Engineer: The target is a DUF1579 domain-containing protein from Sphingomonas: MGSPAPAELQVLAPLLGDWSIATRVQTAESPGRELRFAGKARARLAYNGQFIQLDGSASDGKEREEYVVLYRYDSARRVYRRWYFSSIGLASEFVGRWDGATKTMTWTLLNPSPGRTGVLTDTLRPDGFSTDVVYRDDTGKVTRHAVLTAARLGSPAPN

The starting minibinder has 87 residues: GVEALRKYYAAAKARYEKLASEASDSGVAKELVDVGEDVLELLAKILKKLEDPDLSPEERQELIDAFQSLAKILDVALDNLEEHNKQ

This is the structural model for those sequences.
């Protein structure tokens, strides 16, 4: 039997809409080199409001990638959930905690390789959002750091 | 100041027009041209709003911050389009 859409999902409502996105990535495999992507995304309520679905694309000038992110609040376990799937075969799952004072969602990677961690931090505003991504190996050294900047498309000026 | 933002916009628009005129029909080029077009439109709207003398300091700073965020996106899009056009 379907539940009503959980009210807790509303903290992520600022993600809804159309976005221009740039992502800058640094990896341990290529120190000193920054990978840069530009693209667009659209986020909407999906599956009777139980999820926010964000569909996006990005290009580094050589290749174009497509991806989807699904967001949910799991009422039974009282956590937020985030799934990511991409056209290059990457898939990941995170659990999230919301901080209303800073308007941030902190996502922690589920089931990483032993000793490794992954943390994404979304900071939400009405006119934009940013995501900071940090992966670490079993010694705690950063293996990937990414910063995603999103600006809302077609929005009027902030009030 | 705002004059620096106007100078950036004029240069970025000129750069965009050149790169877009050279762009292929590839999915990569179409993506980057589309991003550039939409971001330039938003930058122009922000510059027009910054002409309002009645803006509060907070409203002015929000517009400047929005411009700078969009400029970062535009820089990446144009750099990637330029690299693609060399292919």
């Amino acid at each position: 039997m379907g539940s009503p859409a959980p009210a807790e999902l509303q903290v992520l409502a600022p993600l809804l809409g159309d976005w221009s996105i740039a992502t800058r990535v640094q990896t341990a495999e290529s120190p000193g080199r920054e990978l840069r992507f530009a693209g667009k995304a659209r986020a909407r309520l999906a599956y009777n409001g139980q999820f926010i679905q964000l569909d996006g694309s990005a290009s580094d000038g050589k290749e174009r990638e497509e991806y989807v992110v699904l967001y949910r609040y799991d009422s039974a376990r009282r956590v937020y959930r985030r799934w990511y799937f991409s056209s290059i075969g990457l898939a990941s799952e995170f659990v999230g905690r919301w901080d209303g004072a800073t308007k941030t969602m902190t996502w922690t990677l589920l089931n990483p390789s032993p000793g490794r961690t992954g943390v994404l931090t979304d900071t939400l505003r009405p006119d934009g959002f940013s995501t900071d991504v940090v992966y670490r190996d079993d010694t705690g050294k950063v293996t990937r750091h990414a910063v995603l900047t999103a600006a809302r498309l077609g929005s009027p000026a902030p009030n | 100041g705002v004059e620096a933002l106007r100078k950036y916009y004029a240069a970025a628009k000129a750069r965009y027009e050149k790169l877009a005129s050279e762009a292929s029909d590839s999915g990569v080029a179409k993506e980057l041209v589309d991003v550039g077009e939409d971001v330039l439109e938003l930058l122009a709207k922000i510059l027009k709003k910054l002409e309002d003398p009645d803006l509060s300091p907070e409203e002015r700073q929000e517009l400047i911050d929005a411009f700078q965020s969009l400029a970062k996106i535009l820089d990446v899009a144009l750099d990637n389009l330029e690299e693609h056009n060399k292919q």

Where do they meet?

Analyst: Binder helices 2 and 3 lie across target strands and adjoining loops. The target offers small residues such as Ala22, Gly39 and Ala151, along with positively charged Arg36, Lys40 and Arg64. Nothing here is measured; all structures and effects on binding are a model's predictions.

Engineer: Each round mutates the parent, the best binder so far. What does Ile73 to Leu do?

Analyst: It ranks worse. On helix 3, Ile73 rests against target Ser20, Ala22 and Ala151, whereas leucine leaves the binder's placement uncertain. The two are similarly hydrophobic, so shape probably matters.

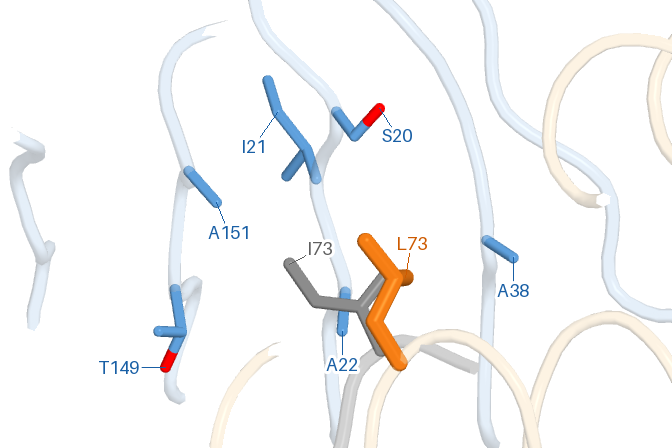
Ile73 to Leu, old side chain gray and new orange, with target residues including Ser20, Ala22 and Ala151 in blue. Dashes in these pictures mark polar contacts in a single prediction; some don't hold up in repeat predictions, and the text doesn't count them.

Engineer: And Gly27 to Gln?

Analyst: Predicted binding is essentially unchanged. Either residue at this helix 2 position only grazes target Arg64, so the parent stays.

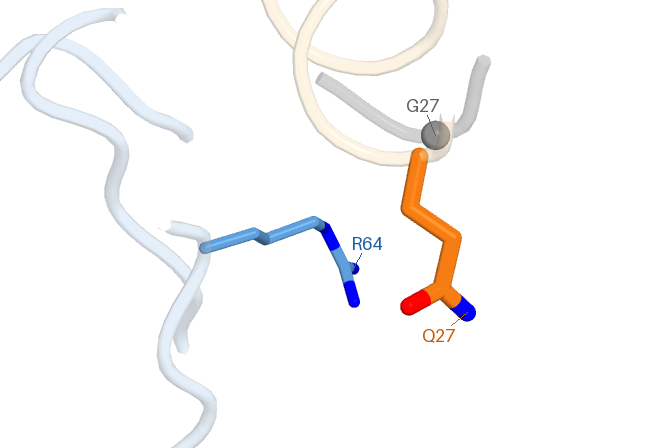
Gly27 to Gln beside target Arg64.

Engineer: What about Asp34 to Ser with Lys49 to Tyr?

Analyst: The pair comes out far behind in the prediction, with no reliable pose. Asp34 on helix 2 forms a salt bridge with target Lys40, while binder Lys49 has no lasting contact. Losing the bridge is a plausible cause, though neither mutation is tested alone.

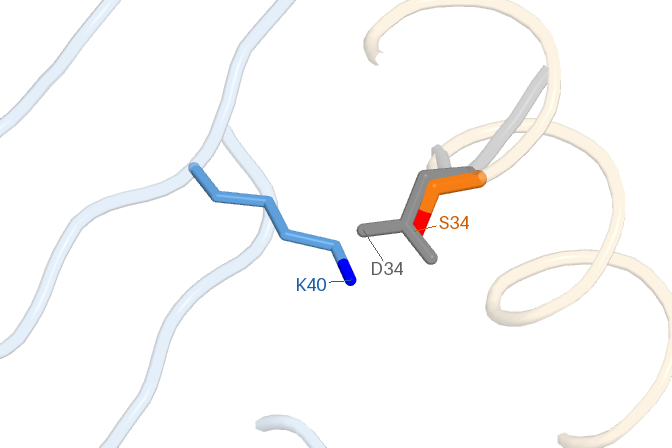
Asp34 to Ser near target Lys40, overlaid on the parent's pose.

Engineer: Asp34 to Asn with Ile73 to Arg?

Analyst: Predicted binding is greatly reduced, and the complex is uncertain. Asparagine removes the charge facing target Lys40, and arginine puts a long, charged chain where isoleucine fits against small residues. Either could be responsible.

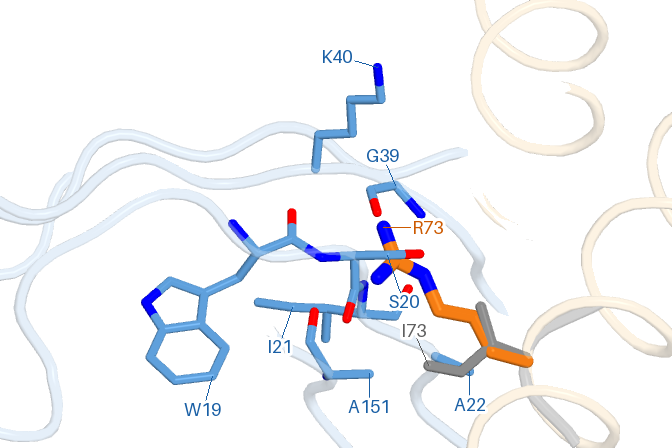
Ile73 to Arg on the parent's pose, near target Ser20, Ala22 and Ala151.

Engineer: Lys49 to Ile with Ile73 to Ser?

Analyst: This ranks worse and cannot be placed confidently. Small, polar serine probably gives up isoleucine's packing, although a contribution from binder position 49 cannot be excluded.

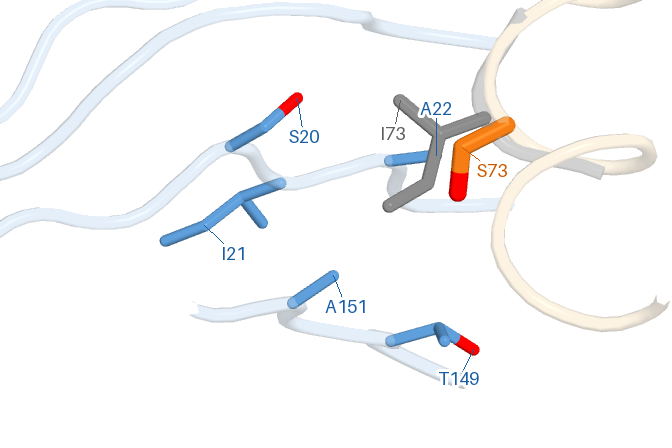
Ile73 to Ser on the parent's pose, beside target Ser20, Ala22 and Ala151.

Engineer: How does Val35 to Tyr fare?

Analyst: The predicted effect is strongly negative, and no dependable pose emerges. Val35 on helix 2 sits against target Gly39 and Lys40. Packing over glycine means lying close to the backbone, which likely leaves no room for a ring.

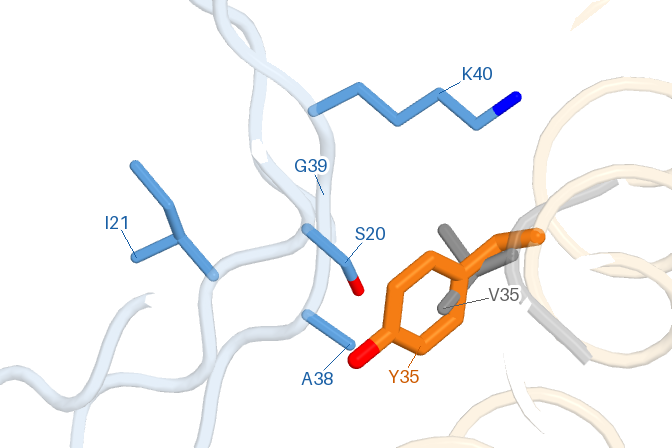
Val35 to Tyr on the parent's pose, near target Gly39 and Lys40.

Engineer: And Lys72 to Phe?

Analyst: It comes out far ahead in the prediction and becomes the parent. Lysine on helix 3 only brushes target Arg24, a like charge. Phenylalanine lies against target Ala22, Arg24 and Thr149, and binder Ile73 also reaches target Ile21. The ring probably buries more surface while removing repulsion.

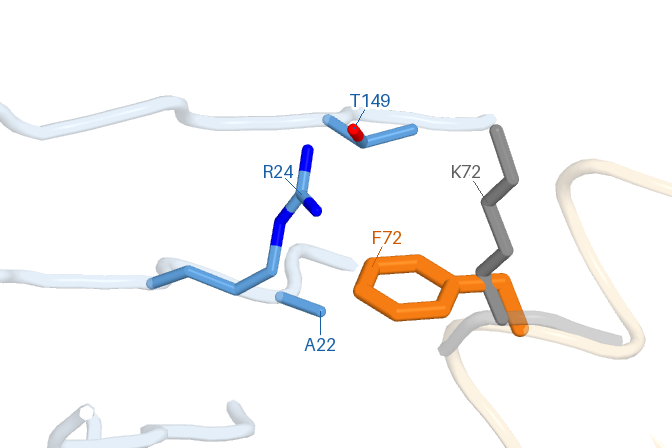
Lys72 to Phe with target Ala22, Arg24 and Thr149.

Engineer: What about Val28 to Arg with Asn80 to Glu?

Analyst: They rank far worse, with no trustworthy placement. Val28 on helix 2 touches target Gly61, Glu63 and Arg64, and Asn80 on helix 3 hydrogen bonds to the backbone of target Arg36 and Ser59. Arginine may crowd the loop, and glutamate lacks asparagine's hydrogen bond donor, but their effects cannot be separated.

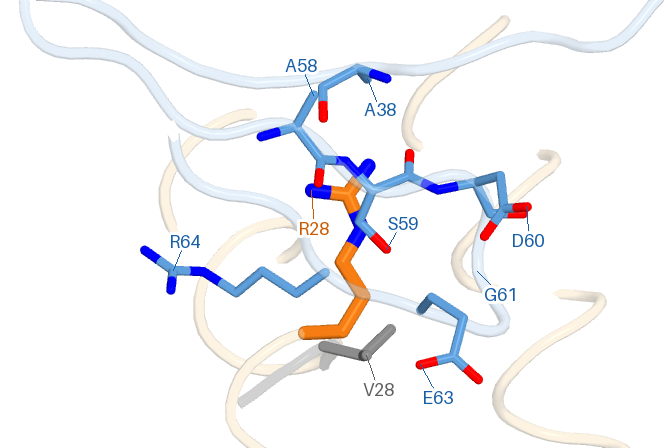
Val28 to Arg on the parent's pose, near target Gly61, Glu63 and Arg64.

Engineer: Lys45 to Glu?

Analyst: The predicted effect is about neutral. Neither side chain keeps contact with the target, and lysine stays.

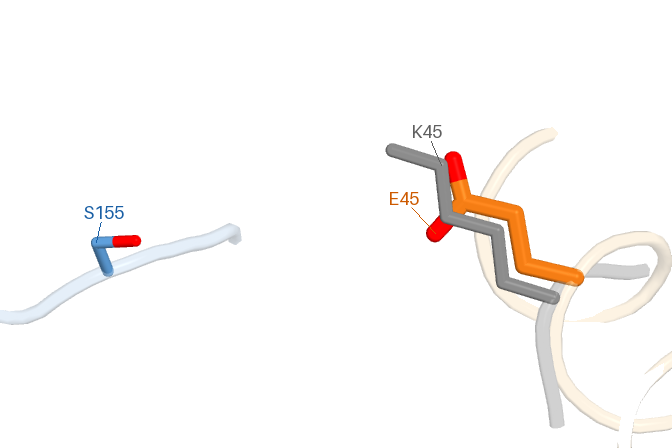
Lys45 to Glu with target Ser155.

Engineer: What happens with Glu31 to Asp?

Analyst: Predicted binding is reduced. This helix 2 residue keeps its hydrogen bond to target Ser57 and its salt bridge with Arg64, but loses its bond to the backbone of target Lys40. Binder Leu32, Asp38 and Leu42 also lose contacts, although some new ones form. The shorter chain seemingly cannot reach all its partners.

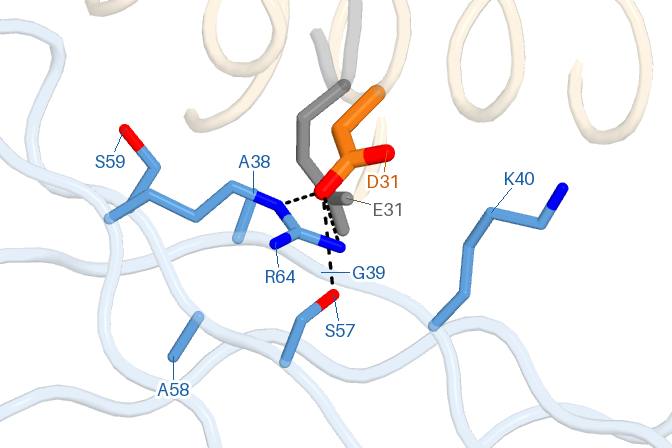
Glu31 to Asp among target Lys40, Ser57 and Arg64.

Engineer: Val28 to His with Asp79 to Tyr?

Analyst: This round ends far behind in the prediction, its pose unresolved. Histidine adds bulk by the target's Gly61 loop, and tyrosine cannot keep helix 3's salt bridge with target Arg36. Either or both may matter.

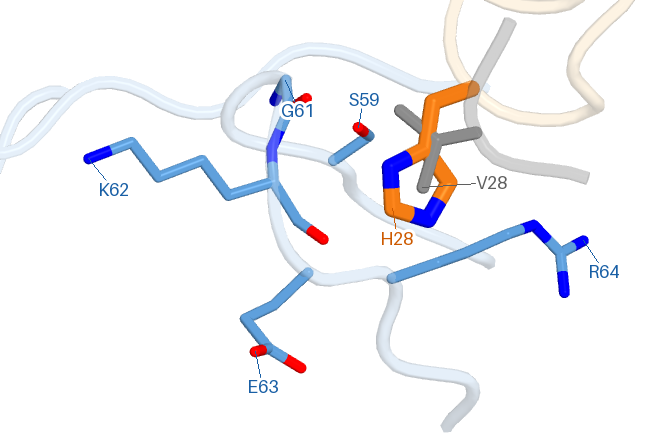
Val28 to His near target Gly61, Glu63 and Arg64.

Engineer: And Ala77 to Asn?

Analyst: It ranks far worse. Ala77 on helix 3 hardly meets target Ala38, yet asparagine leaves no convincing complex. That faint contact does not explain the result, though space may be tight.

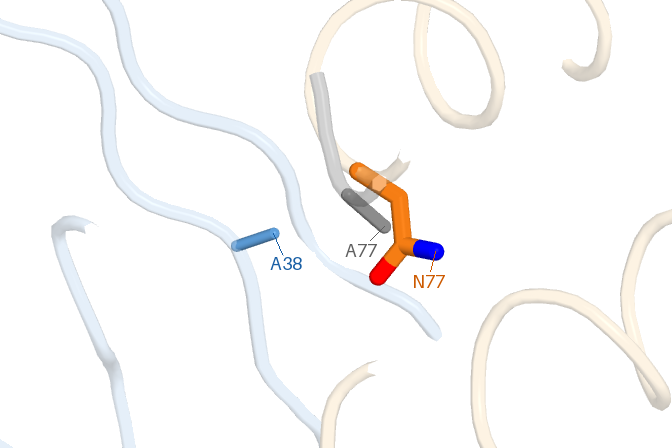
Ala77 to Asn beside target Ala38.

Engineer: How about Gly27 to Asp with Leu70 to Phe?

Analyst: Predicted binding is improved, and both carry forward. Asp27 still only grazes target Arg64, and Phe70 on helix 3 rests on target Ala151 as leucine does. Other contacts shift both ways. Charge attraction or broader packing could help, but neither mutation can take the credit alone.

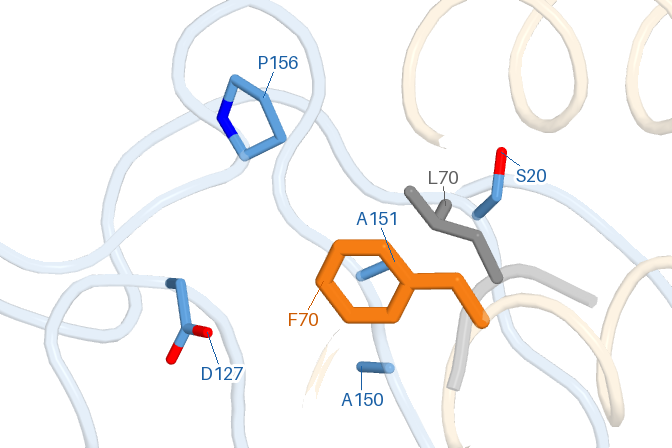
Leu70 to Phe near target Ser20, Ala150 and Ala151.

Engineer: Ile46 to Val with Glu62 to Lys?

Analyst: They rank about level with the parent and are not kept. Either residue at binder position 46 skims target Pro156, and Lys62 adds only glancing contact with target Pro158 and Asn159.

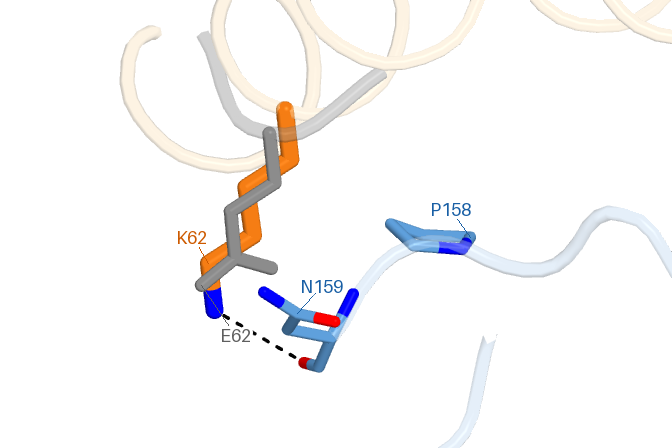
Glu62 to Lys with target Pro158 and Asn159.

Engineer: Gln68 to Lys?

Analyst: Predicted binding is about unchanged. Neither residue steadily engages the target from this spot on helix 3, so glutamine remains.

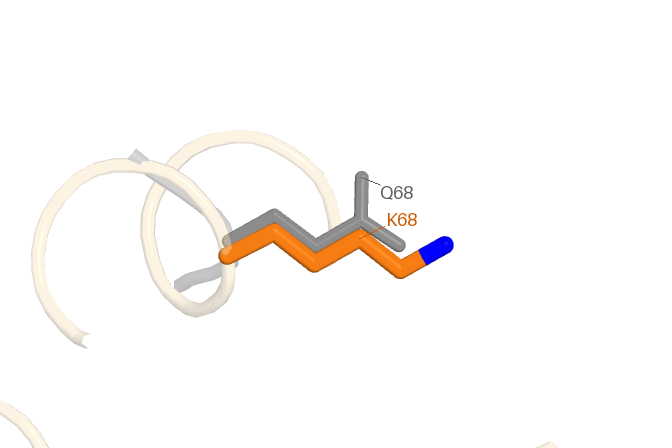
Gln68 to Lys, with no target residue close enough to draw.

Engineer: What does Leu42 to Glu do?

Analyst: The predicted effect is positive, making this the parent. Leucine on helix 2 touches target Ala151 and Leu153. Glutamate keeps the Leu153 contact and hydrogen bonds to the backbone of target Gly154, which may anchor that loop. Binder Glu31 also trades its bond to the target's Lys40 backbone for one to Ser59.

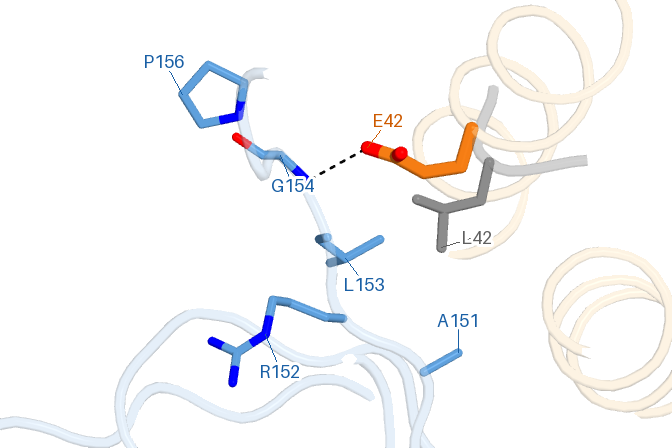
Leu42 to Glu near target Ala151, Leu153 and Gly154.

Engineer: And Phe72 to Trp?

Analyst: It comes out about even in the prediction, so phenylalanine stays. Both rings cover target Ala22, Arg24 and Thr149. Binder Ile73 gains packing, while binder Asp79 loses its salt bridge.

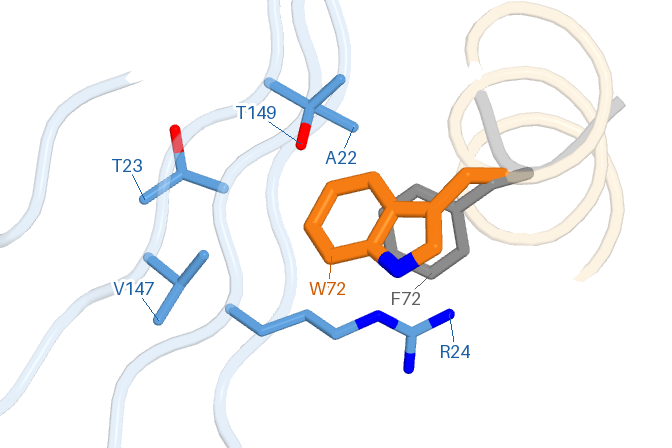
Phe72 to Trp with target Ala22, Arg24 and Thr149.

Engineer: Asp79 to Asn?

Analyst: It ranks about the same and is not kept. The salt bridge with target Arg36 disappears, which suggests that it contributes little.

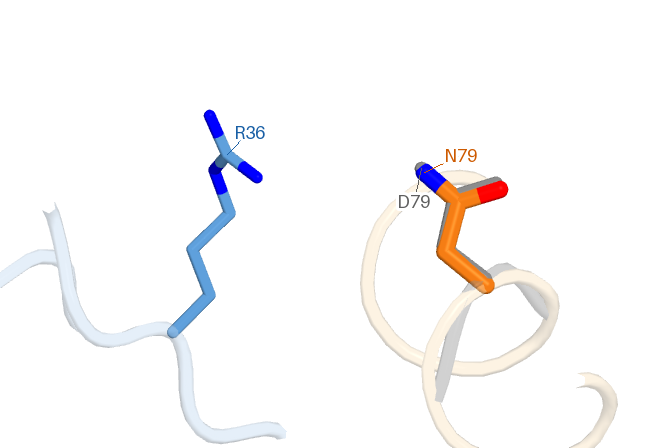
Asp79 to Asn beside target Arg36.

Engineer: Which design is best overall?

Analyst: The one carrying Gly27 to Asp, Leu42 to Glu, Leu70 to Phe and Lys72 to Phe. It ranks far better than the start, with a confidently predicted interface: GVEALRKYYAAAKARYEKLASEASDSDVAKELVDVGEDVLEELAKILKKLEDPDLSPEERQELIDAFQSFAFILDVALDNLEEHNKQ

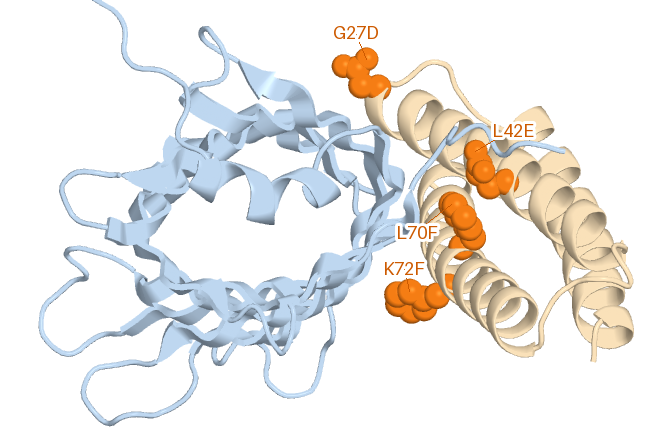
The final complex, target pale blue and binder pale orange, with side chains that differ from the start as orange spheres.

Engineer: What does this target want from a binder?

Analyst: On binder helix 3, the predictions favor an aromatic ring at 72 over target Ala22, Arg24 and Thr149, isoleucine at 73 and small alanine at 77. The best design also retains packing through Val76 and hydrogen bonds from Asn80 and His84 to the target backbone, though none is tested alone.

On binder helix 2, they favor compact valine at 35, glutamate's reach at 31, and glutamate at 42 for the target's Gly154 backbone. Binder Val28, Asp34, Asp27 and, on helix 3, Phe70 have support only from paired mutations.

Changing charge at binder positions 45, 62, 68 or 79 can leave predicted binding much the same. What the predictions disfavor is added bulk at 35 or 77, and possibly 28, a shorter acid at 31, and even a similar replacement for Ile73.